# Binder substitutions against a Fusobacterium HMA domain-containing protein

The target was an HMA domain-containing protein from Fusobacterium.

Target sequence: MKLNLKIDGMGCEHCVKSVREALEEIKGIKVLDVKIGSAEIEAENDSVLNEIREKLDDAGYDLVR

Starting binder sequence: SMAQREAEKLVEEADKAKTYEEAVRVLRKIEGSVYLREVGEVYLRLLEDPSDEAYHREALRQRDILKRLGLSYEVRRRLRKFRLKVFQLAKANQ

Folding the sequences together gives this model.
Amino acid sequence: MKLNLKIDGMGCEHCVKSVREALEEIKGIKVLDVKIGSAEIEAENDSVLNEIREKLDDAGYDLVR
Amino acid sequence: SMAQREAEKLVEEADKAKTYEEAVRVLRKIEGSVYLREVGEVYLRLLEDPSDEAYHREALRQRDILKRLGLSYEVRRRLRKFRLKVFQLAKANQ
Repeated sequence: MKLNLKIDGMGCEHCVKSVREALEEIKGIKVLDVKIGSAEIEAENDSVLNEIREKLDDAGYDLVR
Repeated sequence: SMAQREAEKLVEEADKAKTYEEAVRVLRKIEGSVYLREVGEVYLRLLEDPSDEAYHREALRQRDILKRLGLSYEVRRRLRKFRLKVFQLAKANQ
């Protein structure tokens, strides 16, 4: 299933690289796109959202939804 | 911790800041705190240089500072939200 993530704290294109790298550390997801304020990923279900929240927090950003 | 308690008070003010002048008043209170000075310095640097390169550098710096201080997730989230607010207001004020 495709998930659209809203991400706070991204103010520039350099932030896009950091977010992509953080998301790519997560097993079981495919990162389809990252842009300022959002990302699109593919996963089997939404059980990965807590791990996504933790990885983004570690990188200095915040999953809104 | 004392850093956590002081930060909890200041993030309430940071959330309410809507103008450049209001944001400056709040970030200066953060910078004036003995526990949160390094966090406040992030915001001051973004006021001085609201470039994309500075934003990314200060975002990484803030991430490391906030982890070292042991602040809760909710407080870290609100301080990062304020980081983007300061950056956007500083750019608009140029």

All structures and effects on binding described here were computed, and none was tested by experiment.

## Trial 1: p.Arg77Pro and p.Lys81Ser

Together, p.Arg77Pro and p.Lys81Ser gave a predicted gain over the starting design and were carried forward. In binder helix 5, Pro77 lay against target Asp62 as the arginine had. Ser81 formed a hydrogen bond to target Asp8, whereas Lys81 had lacked a stable partner, and binder Tyr73 lost contact with target Asp57. The new bond may have helped, but neither substitution was tested alone.

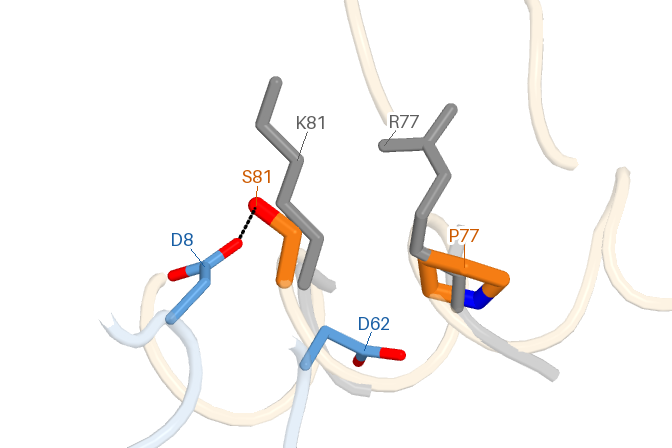
The p.Arg77Pro and p.Lys81Ser substitutions near target Asp8 and Asp62, with old side chains gray, new ones orange and target residues blue. Dashes in these pictures mark polar contacts in a single prediction; the text counts only contacts that most of the models share.

## Trial 2: p.Asp52Pro

Predicted binding was essentially unchanged by p.Asp52Pro, which was not kept. Asp52, in binder helix 4, had rested against target Cys12, while proline only grazed Cys12 and His14. Binder Leu84 also lost contact with target Gly9, so these contacts appeared dispensable.

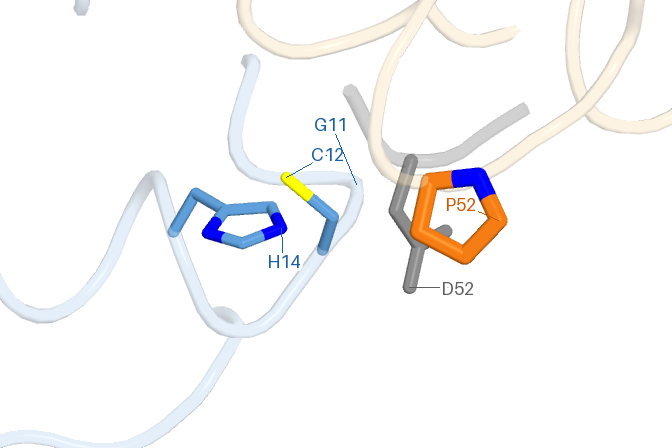
The p.Asp52Pro substitution beside target Gly11, Cys12 and His14.

## Trial 3: p.Leu60His

With p.Leu60His, the prediction stayed level with the best design so far, and leucine was retained. Leu60 in binder helix 4 had made no consistent target contact, and histidine merely brushed target Ser18, probably too lightly to matter.

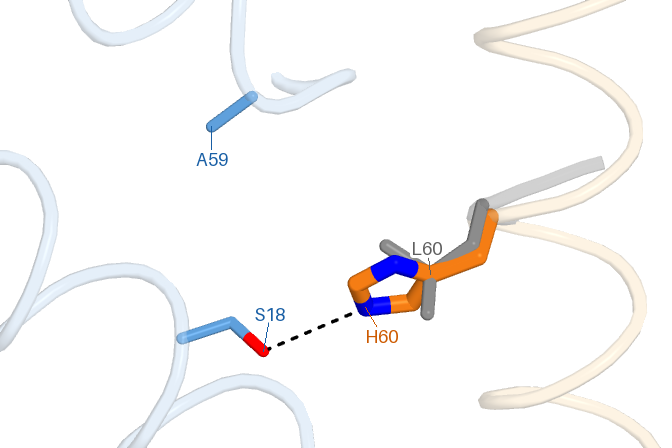
The p.Leu60His substitution with target Ser18 and Ala59.

## Trial 4: p.Arg63Gly and p.Arg76Glu

A large predicted loss followed p.Arg63Gly and p.Arg76Glu. Arg63 in binder helix 4 had lain across target Asp58, Ala59 and Gly60, and Arg76 in helix 5 had formed a salt bridge with target Asp57. The variant could not be placed reliably on the target. Removing one arginine and reversing the other's charge plausibly made a poor match for this acidic patch.

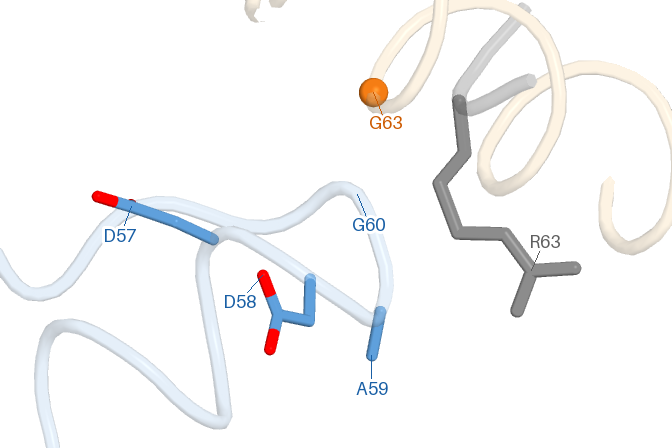
The p.Arg63Gly substitution near target Asp57, Asp58, Ala59 and Gly60.

## Trial 5: p.Tyr55Glu and p.Lys67Arg

Combining p.Tyr55Glu with p.Lys67Arg, both in binder helix 4, caused a large predicted loss. Tyr55 had hydrogen-bonded to the backbone of target Gly9 and packed against Gly9, Gly11 and Cys15. Binder Lys67 had held target Asp58 through packing, a salt bridge and a backbone hydrogen bond. No dependable complex emerged. Glutamate may have been a poor replacement for a ring lying against glycines, though its effect was not isolated.

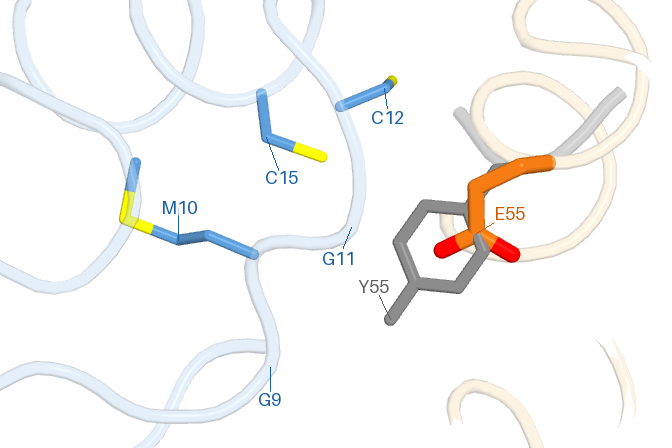
The p.Tyr55Glu substitution with target Gly9 through Cys12 and Cys15.

## Trial 6: p.Lys67Arg and p.Ser81Arg

The pair p.Lys67Arg and p.Ser81Arg produced a large predicted loss. Binder Arg67 kept only the salt bridge to target Asp58, whose backbone now accepted a hydrogen bond from binder Arg63. Binder Arg81 replaced serine's hydrogen bond to target Asp8 with a salt bridge. These reasonable-looking contacts did not explain the loss.

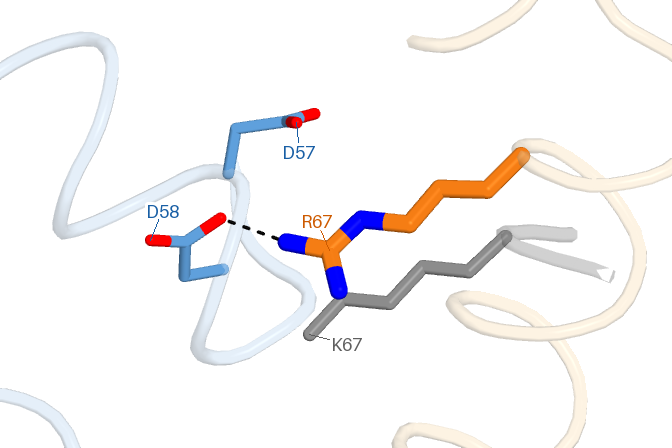
The p.Lys67Arg substitution beside target Asp57 and Asp58.

## Trial 7: p.Tyr55Thr and p.Arg83Asn

For p.Tyr55Thr with p.Arg83Asn, the predicted loss was large, and the bound arrangement was uncertain. Binder Tyr55 had bonded to the backbone of target Gly9, and Arg83 in binder helix 5 to the backbones of target Gly9 and Gly60. Threonine and asparagine can also form hydrogen bonds, but may have been too short to reach these loops.

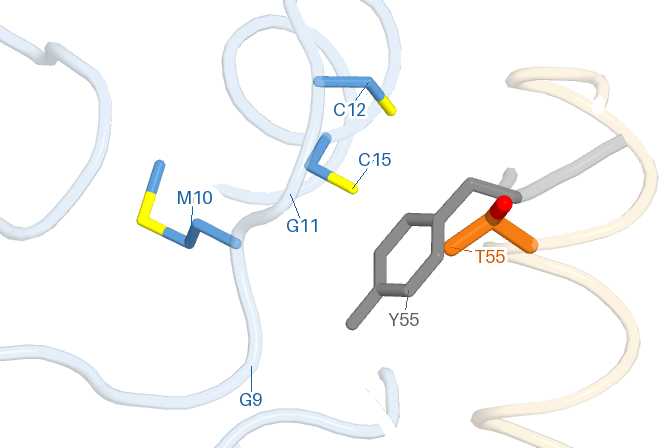
The p.Tyr55Thr substitution near target Gly9 through Cys12 and Cys15.

## Trial 8: p.Tyr55Gln and p.Arg63Asp

Introducing p.Tyr55Gln and p.Arg63Asp led to a large predicted loss, with no trustworthy model of the complex. Glutamine lacked the ring that had covered target Gly9, Gly11 and Cys15, while aspartate put a negative charge where binder Arg63 had met target Asp58. Lost packing, repulsion or both could have been responsible.

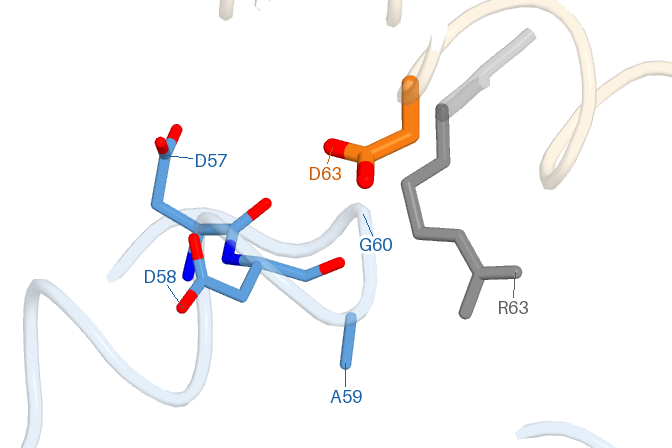
The p.Arg63Asp substitution with target Asp57, Asp58, Ala59 and Gly60.

## Trial 9: p.Glu53His and p.Arg80Ile

The variant carrying p.Glu53His and p.Arg80Ile showed a large predicted loss. Position 53 in binder helix 4 only skimmed target His14 with either residue. In binder helix 5, Arg80 had formed salt bridges with target Asp57 and Asp62 and packed against Gly60 and Tyr61, whereas isoleucine retained just the Tyr61 contact. Lost charge pairing was a plausible cause, although this trial did not separate the substitutions.

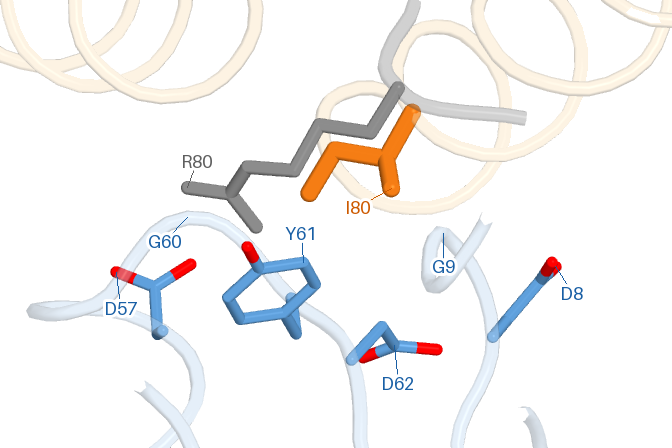
The p.Arg80Ile substitution among target Asp8, Gly9, Asp57, Gly60, Tyr61 and Asp62.

## Trial 10: p.His56Phe

On its own, p.His56Phe brought a predicted gain and became part of the best design so far. His56 in binder helix 4 had touched target His14 and hydrogen-bonded to Ser18. Phenylalanine gave up that bond but settled against target His14, Cys15 and Ser18. Broader coverage of this target helix by a nonpolar ring apparently outweighed the polar interaction.

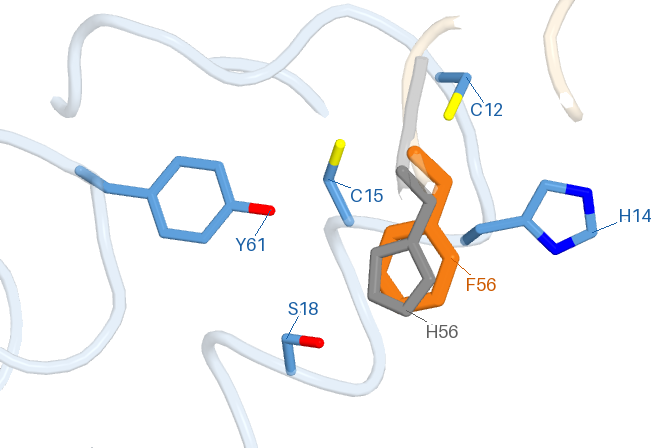
The p.His56Phe substitution with target Cys12, His14, Cys15, Ser18 and Tyr61.

## Trial 11: p.Leu27Val and p.Pro77Arg

Little predicted change came from p.Leu27Val and p.Pro77Arg, and the pair was set aside. Position 27 in binder helix 2 had no lasting target contact before or after. Binder Arg77 lay against target Asp62 as proline had, and binder Tyr73 gained packing against target Arg53 and Asp57, without an evident net benefit.

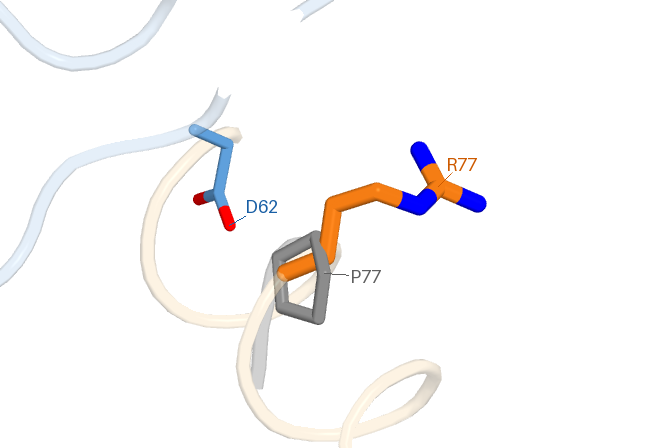
The p.Pro77Arg substitution beside target Asp62.

## Trial 12: p.Tyr55His and p.Arg76Tyr

Pairing p.Tyr55His with p.Arg76Tyr resulted in a large predicted loss and left the binder's placement unresolved. Histidine's smaller ring may not have reproduced tyrosine's reach to the backbone of target Gly9, and a neutral tyrosine at binder position 76 could not preserve the salt bridge to target Asp57. Their separate contributions remained unknown.

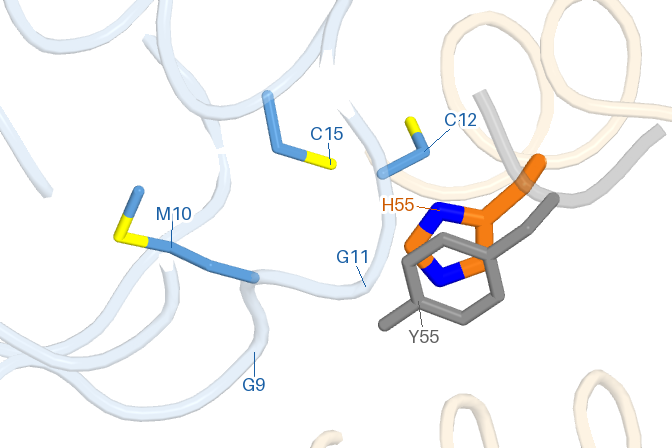
The p.Tyr55His substitution beside target Gly9 through Cys12 and Cys15.

## Trial 13: p.Arg80His

The single substitution p.Arg80His was enough for a large predicted loss. Binder Arg80 had bridged target Asp57 and Asp62 while resting on Gly60, and with histidine no reliable complex was obtained. Like isoleucine in trial 9, the shorter, mostly neutral histidine probably lacked the reach and charge that these aspartates favored.

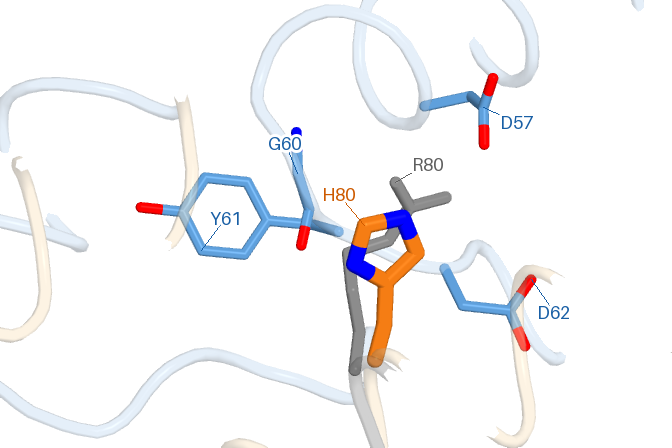
The p.Arg80His substitution near target Asp57, Gly60, Tyr61 and Asp62.

## Trial 14: p.Lys67Ala

The p.Lys67Ala substitution was predicted to be roughly neutral and was not carried forward. Binder Lys67 had packed against target Asp58 and formed a salt bridge with it, while alanine made no persistent contact. Binder Tyr73 and Arg80 picked up contacts with target Asp57 and Tyr61, respectively. Either these compensated or the salt bridge had contributed little.

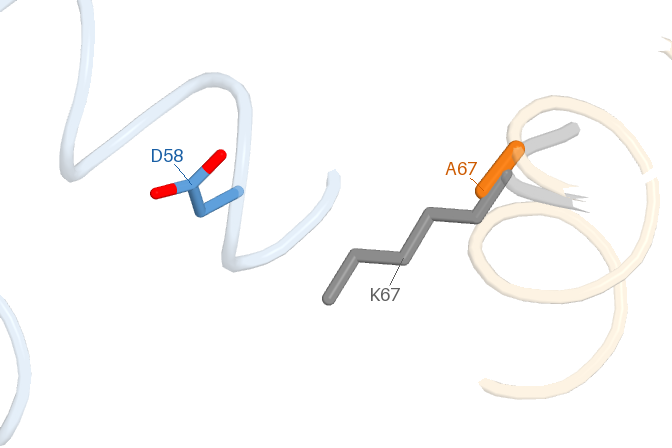
The p.Lys67Ala substitution next to target Asp58.

## Trial 15: p.Ala59Val and p.Pro77Arg

A predicted gain over the best design so far came with p.Ala59Val and p.Pro77Arg, and both were kept. Ala59 in binder helix 4 had scarcely reached target Tyr61, whereas the larger valine packed against it. Binder Arg77 maintained the contact with target Asp62. Binder Tyr73 gained packing against target Arg53 and Asp57 and a hydrogen bond to Asp62, while binder Arg63 parted from target Gly60 and binder Lys67 from target Asp58. Since p.Pro77Arg had brought no gain in the trial 11 pair, better nonpolar filling by valine was a possible explanation, but it was never tested alone.

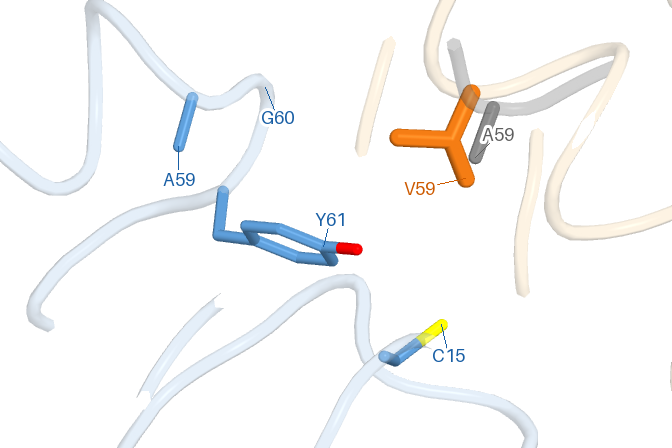
The p.Ala59Val substitution with target Cys15, Ala59, Gly60 and Tyr61.

## Trial 16: p.Phe56Tyr and p.Arg83His

Making p.Phe56Tyr and p.Arg83His together gave a large predicted loss. Binder Tyr56 preserved the packing against target His14, Cys15 and Ser18, and binder Arg63 regained target Gly60. Binder His83, however, lost arginine's hydrogen bonds to the backbones of target Gly9 and Gly60 and found no stable replacement. That may have caused the loss, although a cost from the added hydroxyl could not be excluded.

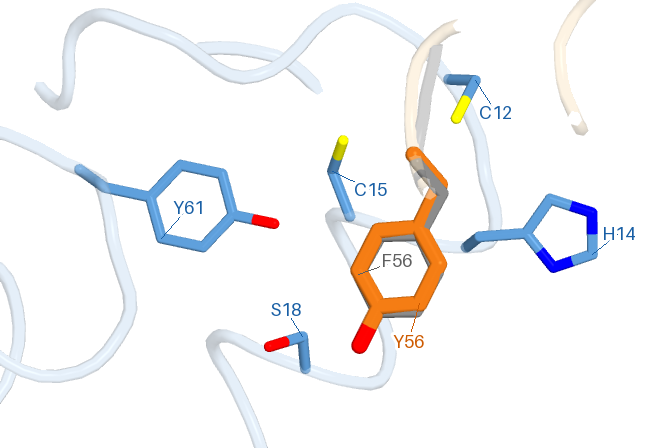
The p.Phe56Tyr substitution near target Cys12, His14, Cys15, Ser18 and Tyr61.

## The resulting design and what the predictions favored

The best design overall came from trial 15 and showed a large predicted gain over the start, with a confidently modeled interface. It carried p.His56Phe, p.Ala59Val and p.Lys81Ser, position 77 having returned to arginine.

Final binder sequence: SMAQREAEKLVEEADKAKTYEEAVRVLRKIEGSVYLREVGEVYLRLLEDPSDEAYFREVLRQRDILKRLGLSYEVRRRLRSFRLKVFQLAKANQ

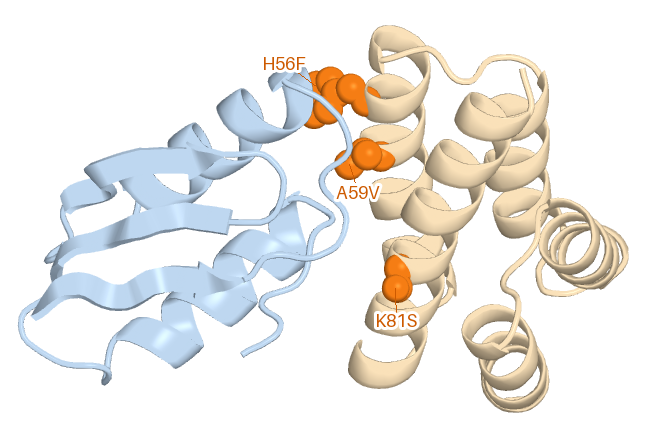
The whole final complex, with the target pale blue, the binder pale orange and side chains that differ from the start as orange spheres.

On binder helix 4, the predictions favored aromatic and nonpolar packing: Tyr55 against the target's Gly9 loop, with a hydrogen bond to its backbone, Phe56 across target His14, Cys15 and Ser18, and Val59 against target Tyr61. Binder Arg63 extended this face to target Asp58 and Ala59.

On binder helix 5, they favored long, positively charged side chains: Arg80 between target Asp57 and Asp62, Arg76 at target Asp57, and Arg83 reaching the backbones of target Gly9 and Gly60. The small, polar Ser81 appeared to suit target Asp8. The evidence was most direct for binder Phe56 and Arg80, as the others were changed only in pairs.

The predictions argued against shortening binder Arg80 or removing its charge. They also disfavored every pair that replaced binder Tyr55, Arg63, Arg76 or Arg83, including those placing acidic residues near the target's aspartates, as well as arginines at positions 67 and 81 together. Binder positions 52 and 60 tolerated the substitutions tried, and position 67 tolerated alanine, so not every modeled contact needed preserving.